Redesigning a helical minibinder against general stress protein 14, one step at a time

The target is general stress protein 14 from Succinivibrionaceae; the sequence used here may be one domain of it: MKTLIIVDHPYFDRSVVNRRWIDELRKYPDDILIHNLQSSYPHAPINVGQEHSLIENNGAVVFQFPLFWFNSPPMLKSWFDTVLTAGWAYKGGNKLEGKHVALAVTTGGAAEKYDVNAGAQYSLEDYVRPYIQALKYCGADFKGVYAFYGANTSEGESVDASAIAVSARNYVDFINNMAMK

The binder is a minibinder of 68 residues, and the walk-through began from this version: SLRADLERLQARLREDPDDLDEADRETFDLLSSLYAAEQGIPDDDDAERQAAAAIRSGSFDLSQFVFY

Co-folded model of the target and the binder:
């Protein structure tokens, strides 16, 4: 069974880090299935039956998105609202029970903005906790948050191509570990 | 920074395009993929040549991309 990557990025084709992550994952088509929400539904609502089939046919799921205003882009919220239906995901449904799930998140803010030990008010995990809670409520096995911090050009310590490439390779390792354990 | 990486790659492509080190090759592979996607063309040898020309000339514009 493969790991399904549900990616939501409204500017994916012009994105640097999110696109580089996916480019690395495309080297492993036997193990990783890429599902881009924006390109799959550019003019139509999310097809709930299709999303149910994608979840049921894959062993693990990673939700990949940039952090916009301390949250995901809006289409991922729409996915959660419309796909996690009663009788399928909860209320007599069990299709997420025991399924390995994770989040993969990019931020413009540097890592210390999310480090409570360095004075931050909330961690990255705190900001995405509503998604974590929804998945756990449906019985999924939440495996963690993979992150790339500081993806912007306005800060003094800017990201470089080598750091992005290392992050993409480490993302493959993260996916392999979360899918097996 | 990626901007510093671009400037370094530009200089290398102008001076000695056959001698890219690993860091410059990582930068080139990344920027060439972005170029092809932005242009709406296949990411092939033609796209790489076009990207190299844009980088060498200084016309490759990072400001049109979203880093996060």
């Amino acid at each position: 069974m493969k790991t399904l990557i549900i990616v939501d990025h409204p500017y994916f084709d012009r994105s640097v880090v999110n696109r580089r992550w996916i480019d690395e994952l495309r080297k492993y088509p036997d193990d990783i299935l890429i599902h881009n929400l924006q390109s799959s539904y550019p003019h139509a609502p999310i097809n709930v039956g299709q999303e149910h089939s994608l979840i049921e046919n894959n062993g693990a799921v990673v939700f990949q998105f940039p952090l916009f205003w301390f949250n995901s882009p809006p289409m991922l919220k729409s996915w959660f609202d419309t796909v996690l239906t009663a009788g399928w995901a909860y209320k007599g449904g069990n299709k997420l029970e025991g399924k390995h799930v994770a989040l993969a998140v990019t931020t413009g803010g540097a890592a210390e903005k999310y480090d409570v030990n360095a004075g931050a008010q909330y961690s990255l995990e705190d900001y995405v906790r509503p998604y974590i809670q929804a998945l756990k409520y449906c019985g999924a096995d939440f495996k963690g948050v993979y992150a790339f911090y500081g993806a912007n050009t306005s800060e003094g310590e800017s990201v470089d191509a080598s750091a992005i490439a290392v992050s993409a390779r480490n993302y493959v390792d993260f996916i392999n570990n979360m899918a097996m354990k | 920074s990626l901007r510093a990486d671009l400037e370094r790659l530009q200089a290398r492509l102008r001076e000695d395009p056959d001698d890219l080190d690993e860091a410059d090759r990582e930068t080139f592979d990344l920027l060439s993929s972005l170029y092809a996607a932005e242009q709406g063309i296949p990411d092939d040898d033609d796209a790489e040549r076009q990207a190299a020309a844009a980088i060498r000339s200084g016309s490759f514009d990072l400001s049109q991309f979203v880093f996060y």

The site on the target combined several surfaces. One helical stretch ran through Val16, Val17, Arg19, Arg20, Glu24 and Lys27, and another supplied Ala161, Ser162, Ala165 and Arg169. Loops added His9, Tyr11, Ser15, Phe68, Gly108, Ala151, Asn152 and Asp160. The site therefore offered nonpolar patches, a cluster of positive charge and some exposed backbone.

The starting binder met it with two helices and its C-terminal loop. On helix 1, Leu2 and Asp5 lay near the target's Val159 to Ala161. On helix 2, Glu26 formed a salt bridge with the target's Arg169, while Leu30 and Leu34 packed against Val16. In the loop, binder residues 64 to 68 ran along the target's Arg14 to Val17 and reached Ala151. Every structure and every change in binding described here was computed by a predictive model, not measured, so whether any of these designs really binds is unknown.

The first step combined Thr27→Asn + Phe65→Gln. The pair seemed to hurt predicted binding badly, and the starting design stayed the current lead. Thr27, on helix 2, had made only slight contact with the target's Ala161, while Phe65, in the loop, had packed on Arg14. The model gave no reliable placement for either new side chain, so the new contacts cannot be read. Exchanging a large nonpolar side chain for a polar one at 65 may have contributed, but the two substitutions were not separated.

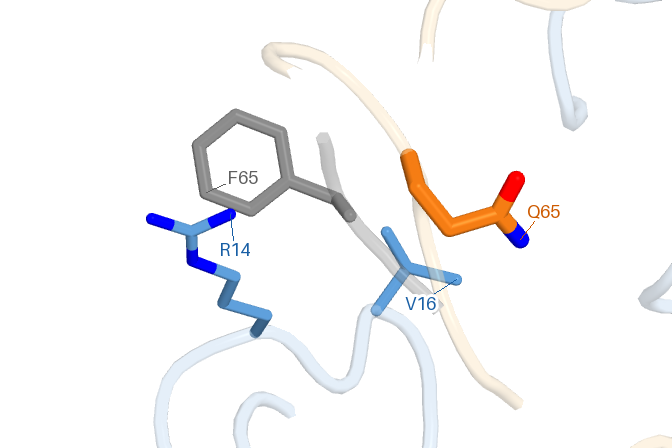
Close-up of Phe65→Gln, with the old side chain in gray, the new one in orange, and the target's Arg14 and Val16 in blue. The close-ups each come from a single predicted structure, whose polar contacts are dashed; only those that persist from model to model count as bonds in the text.

The second step, also built on the starting design, was Asp5→Glu + Phe67→Val. This variant was predicted to engage the target less strongly than the current lead did, so it was set aside. Glu5 kept its hydrogen bond to the backbone of the target's Ala161 and added packing there and on Asp160, though its negative charge still sat close to that aspartate. In the loop, Val67 kept the backbone pairing with Val17 and the packing on Ala151 and Thr153, but lost Phe67's contacts with Val16, Asn152 and Val159. The smaller side chain probably covered too little of this surface.

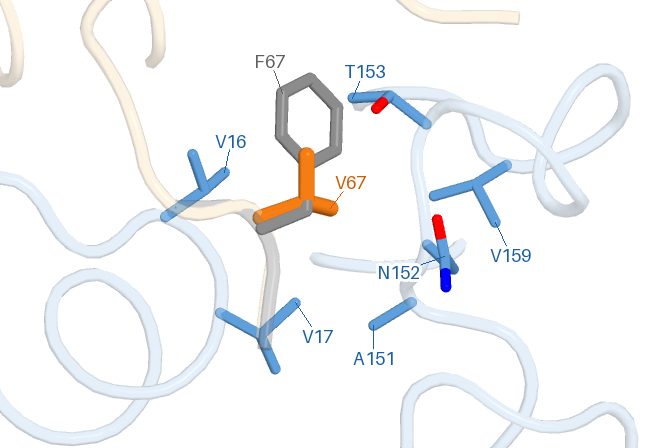
Close-up of Phe67→Val with the target's Val16, Val17, Ala151, Asn152, Thr153 and Val159.

The third step placed two positive charges on the helices: Leu2→Lys + Leu30→Arg. The binder bearing them was predicted to underperform the current lead by a wide margin, and the lead did not change. Leu2 had packed on the target's Ala161 and paired through its backbone with Val159; Leu30 had packed on Val16, Arg20 and Ala161. Neither replacement could be placed with confidence. A likely reason is that charged side chains suit these largely nonpolar contacts poorly, and Arg30 would also have faced the target's positive Arg20.

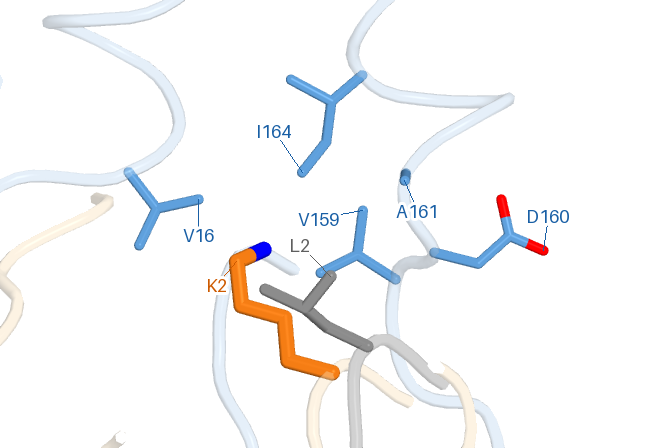
Close-up of Leu2→Lys, laid onto the earlier design's pose, with the target's Val16, Val159, Asp160, Ala161 and Ile164.

The fourth step was a single substitution in the loop, Val66→Ile. The way I see it, this was a non-event for predicted binding, and Val66 was retained. Ile66 repeated what Val66 had done, packing on the target's Tyr11 and pairing through its backbone with Arg14 and Val16. Ser1, at the far end of the binder, gained packing on Glu157. The two side chains are both nonpolar and similar in size, which fits the unchanged result.

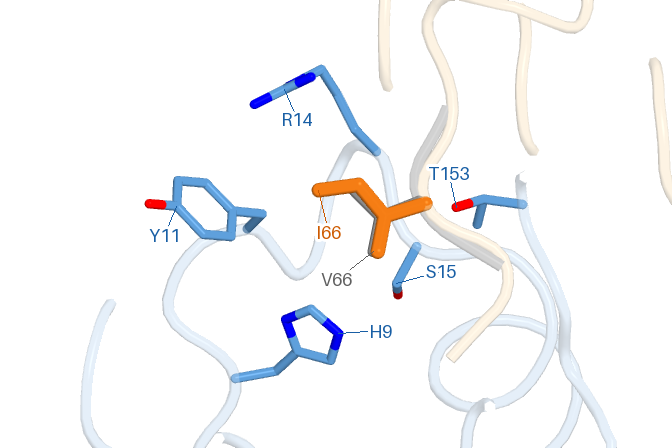
Close-up of Val66→Ile with the target's His9, Tyr11, Arg14, Ser15 and Thr153.

The fifth step changed the last residue of the binder, Tyr68→Gln. The substitution seemed to help predicted binding, and it became the current lead. Tyr68 had packed on the target's Phe68, Gly108 and Ala151, with backbone hydrogen bonds to His9 and Ala151. Gln68 gave up His9 and Ala151 but settled among Pro66, Phe68, Thr106, Thr107 and Gly108. Its side chain hydrogen-bonded to Thr106 and to the backbone of Leu67, Thr107 and Gly108, while its own backbone bonded to Ser15, Val17 and Asn18. A polar side chain that can hydrogen-bond probably suits this stretch of exposed backbone better than an aromatic ring.

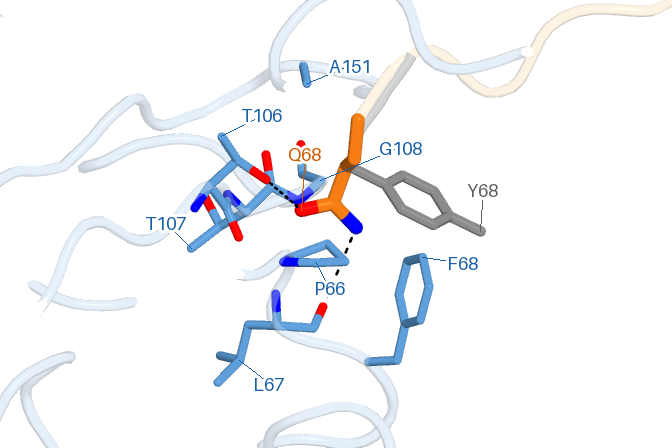
Close-up of Tyr68→Gln with the target's Pro66, Leu67, Phe68, Thr106, Thr107, Gly108 and Ala151.

The sixth step, built on the Gln68 design, swapped acid lengths on helix 2: Glu26→Asp + Asp29→Glu. This variant was predicted to engage the target more strongly than the current lead did, and it took over that place. Asp26 exchanged the salt bridge with the target's Arg169 for a hydrogen bond to Ser162 and packing on Ser162 and Ala165. Asp29 had made no steady contact, whereas Glu29 formed salt bridges with Arg20 and Lys27, despite lying near the like-charged Glu24. The longer acid at 29 may have helped by reaching those positive residues, though the pair does not show which substitution mattered more.

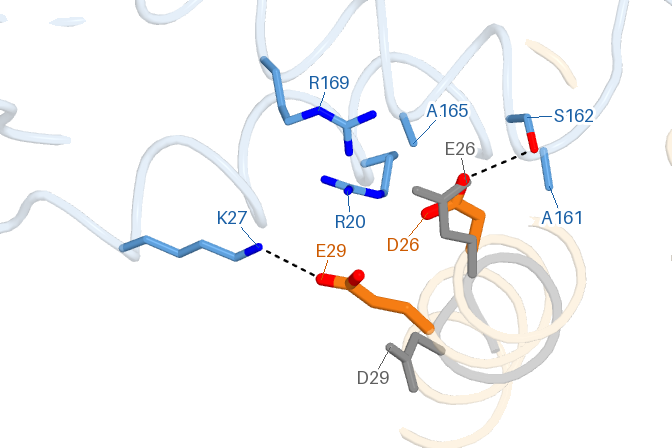
Close-up of Glu26→Asp + Asp29→Glu with the target's Arg20, Lys27, Ala161, Ser162, Ala165 and Arg169.

The seventh step paired Asp5→Gln + Leu34→Val. The binder bearing them was predicted to fall far short of the current lead, which was kept. Gln5 preserved the packing on the target's Asp160 and the hydrogen bond to the backbone of Ala161, and added a hydrogen bond to Asp160. Leu34 had packed on Val16; Val34 only grazed Asp13, Ser15 and Val16. Asp26 also lost its packing on Ala165. The shorter side chain at 34 is a plausible contributor, but this step did not isolate it.

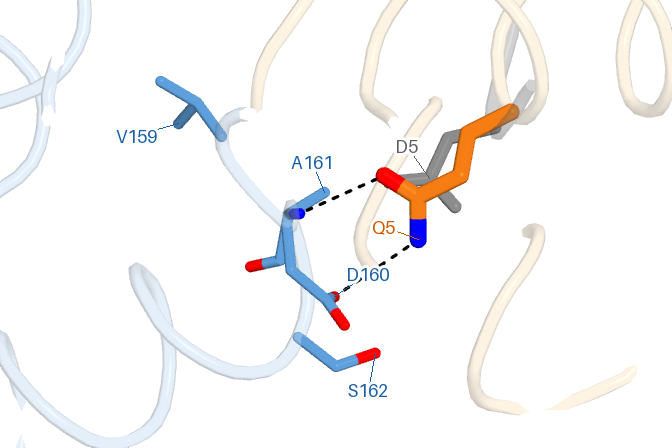
Close-up of Asp5→Gln with the target's Val159, Asp160, Ala161 and Ser162.

The eighth step restored two starting residues, Asp26→Glu + Gln68→Tyr. The way I see it, this was a large loss for predicted binding, and Asp26 and Gln68 stayed. Glu26 recovered the salt bridge with the target's Arg169 and kept Ala165, but lost Ser162. Tyr68 packed only on Phe68, with backbone hydrogen bonds to His9, Ser15 and Ala151; the side-chain hydrogen bonds of Gln68 were gone. That loss probably mattered, in keeping with the fifth step, although two residues had changed together.

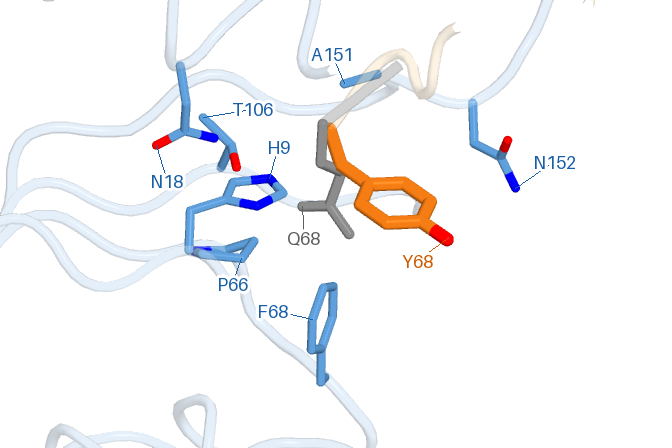
Close-up of Gln68→Tyr with the target's His9, Asn18, Pro66, Phe68, Thr106, Ala151 and Asn152.

The ninth step was Asp5→Gln + Gln64→Asp. Together these seemed to hurt predicted binding, and the current lead stood. Gln5 still packed on the target's Asp160 and bonded to the backbone of Ala161, and it removed a negative charge from beside Asp160. Asp64 kept the backbone hydrogen bond to Arg14. Elsewhere, Phe67 gained packing on Glu157, and Gln68 exchanged a hydrogen bond to the backbone of Thr107 for one to that of Thr106. These contacts do not explain the loss.

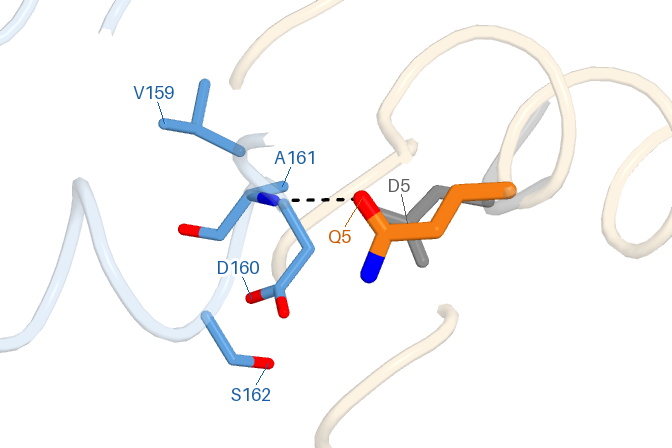
Close-up of Asp5→Gln with the target's Val159, Asp160, Ala161 and Ser162.

The tenth step put polar side chains at two nonpolar positions, Leu2→Gln + Val66→Asn. The variant was predicted to engage the target much less strongly than the current lead did, so neither was adopted. Gln2 lost the backbone pairing with the target's Val159 and the packing on Ala161, touching Thr153 and Ser158 instead. Asn66 kept its backbone pairing and Tyr11, gained His9, and lost its packing on Arg14. Asp5 lost its contacts with Asp160 and Ala161. Polar side chains probably suit these two positions less well, but their shares cannot be told apart.

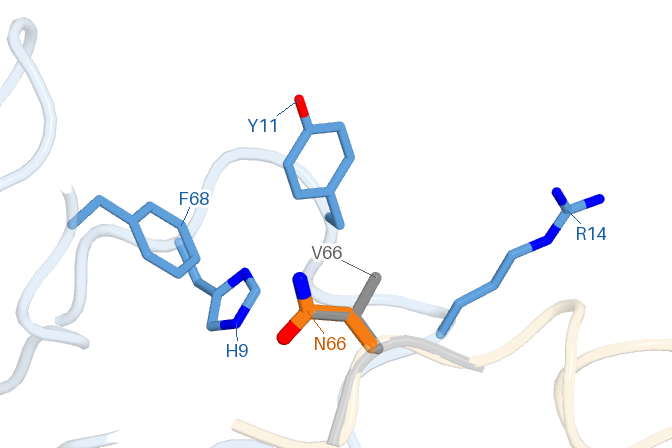
Close-up of Val66→Asn with the target's His9, Tyr11, Arg14 and Phe68.

The eleventh step brought in two methionines, Glu38→Met + Phe65→Met. The binder bearing them was predicted to outperform the current lead, and it replaced it. Glu38 had made no steady contact; Met38 packed on the target's Arg14. Met65 packed on Val16, where Phe65 had packed on Arg14. Leu2 gained Val16 and Leu34 gained Arg14, while Ser33 lost a hydrogen bond to Arg19. Added nonpolar contact may account for the gain, with credit shared between the two until they are tested apart.

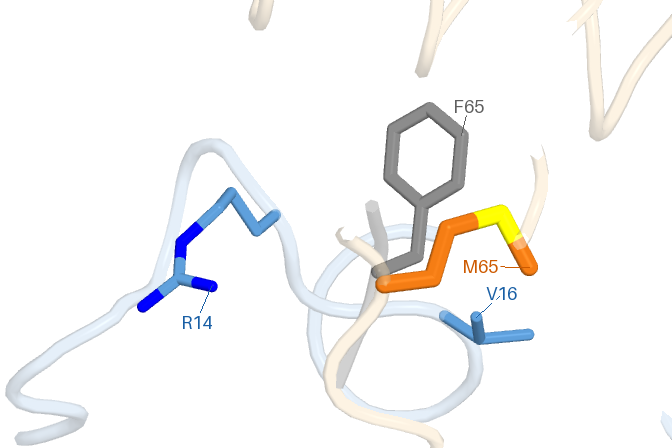
Close-up of Phe65→Met with the target's Arg14 and Val16.

The twelfth step, on the new lead, was Glu29→Met + Gln64→Tyr. The way I see it, this was a loss for predicted binding, and the lead held. Met29 made no steady contact, so the salt bridges from Glu29 to the target's Arg20 and Lys27 disappeared. Tyr64 kept the backbone hydrogen bond to Arg14. Losing the charge pairing at 29 is the likelier cause, though not a proven one.

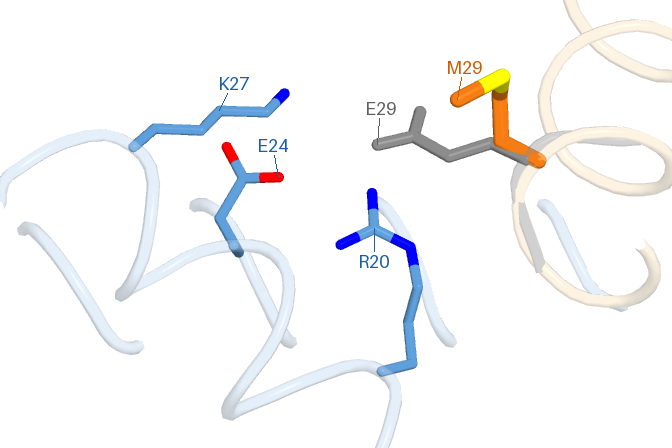
Close-up of Glu29→Met with the target's Arg20, Glu24 and Lys27.

The thirteenth step was Ser1→Ala + Leu30→Phe. The pair seemed to hurt predicted binding severely, and the current lead was unchanged. Phe30 kept the target's Val16 and Arg20 and gained Arg19, but lost Ala161. Ala1 packed on Glu157 and formed a backbone hydrogen bond to Asp160. Asp26 left Ser162 and Ala165 for a salt bridge with Arg20. The bulkier ring at 30 may have fitted less well than leucine, but the pair leaves that open.

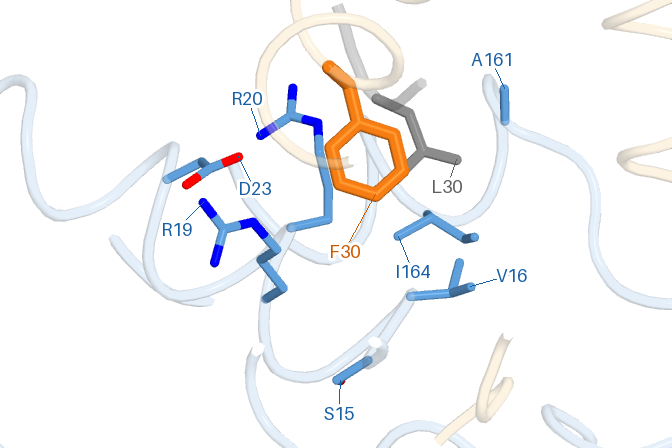
Close-up of Leu30→Phe with the target's Ser15, Val16, Arg19, Arg20, Asp23, Ala161 and Ile164.

The fourteenth step enlarged two lightly used positions, Ser1→Arg + Thr27→Met. This variant was predicted to engage the target far less strongly than the current lead did, and it was dropped. Arg1 packed on the target's Glu157 and bonded to it through its backbone, and Met27 packed on Ala161. Meanwhile Leu2 lost Val16, Asp5 lost its hydrogen bond to the backbone of Ala161, and the binder's Asp43 came near the like-charged Asp23. The larger side chains may have gained local contact at the expense of their neighbors.

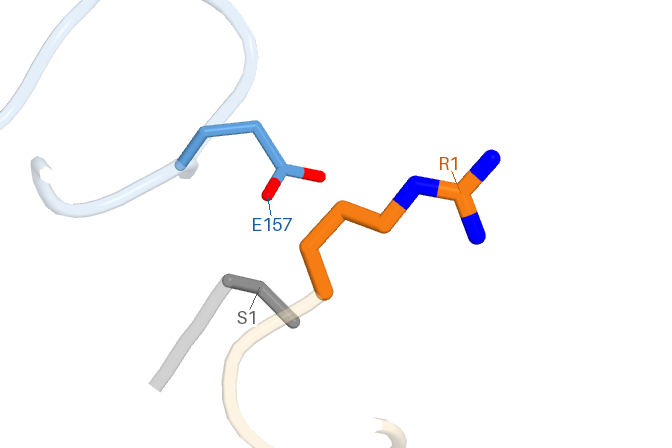
Close-up of Ser1→Arg, with the old binder laid onto the new pose, and the target's Glu157.

The fifteenth step was a single substitution, Leu2→Val. The binder bearing it was predicted to underperform the current lead by a wide margin, and Leu2 was kept. Leu2 had packed on the target's Val16, with a backbone hydrogen bond to Ser158. Val2 packed on Asp160 instead and paired through its backbone with Val159. Further away, Asp26 lost its hydrogen bond to Ser162 and Met38 its packing on Arg14. The smaller side chain probably could not replace leucine's nonpolar contact.

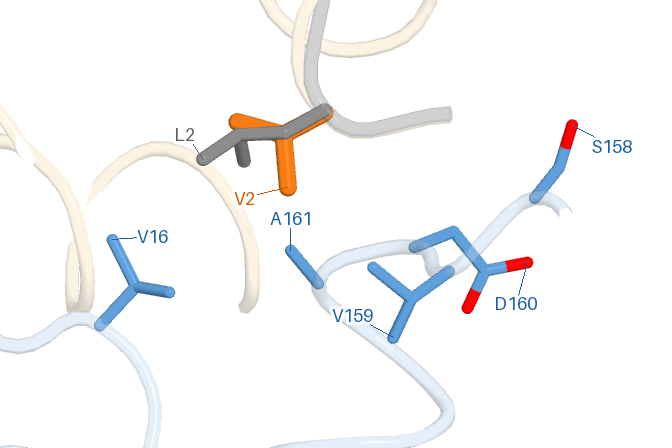
Close-up of Leu2→Val with the target's Val16, Ser158, Val159, Asp160 and Ala161.

The overall best was therefore the design from the eleventh step, carrying Glu26→Asp, Asp29→Glu, Glu38→Met, Phe65→Met and Tyr68→Gln, and predicted to bind far better than the start: SLRADLERLQARLREDPDDLDEADRDTFELLSSLYAAMQGIPDDDDAERQAAAAIRSGSFDLSQMVFQ

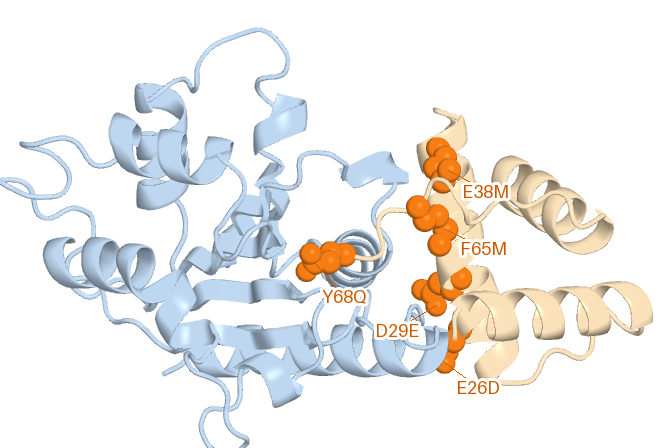
The whole final complex, with the target in pale blue, the binder in pale orange, and the side chains that differ from the start as orange spheres.

What this target wants, as far as the predictions go, is a nonpolar core with polar groups placed around it. They favor leucine at binder position 2, where valine alone was costly and lysine and glutamine each appeared in losing pairs. Leucine also looks best at 30 and 34, though its alternatives there were tried only in pairs. Position 65 appears to accept methionine, while glutamine there came with a large loss. Position 66 tolerates valine or isoleucine alike, and phenylalanine at 67 seems worth keeping for its breadth of contact.

The clearest polar preference is glutamine at 68, facing the target's Thr106 to Gly108. Glutamate at 29 is favored for pairing with Arg20 and Lys27, and aspartate at 26 for meeting Ser162, with less certainty because both arrived together. Aspartate at 5 remains the safer choice, since glutamate and glutamine there appeared only in losing pairs. The predictions advise against putting charge or polarity into the leucine contacts, trimming nonpolar side chains that cover the target, or enlarging positions 1 and 27 together.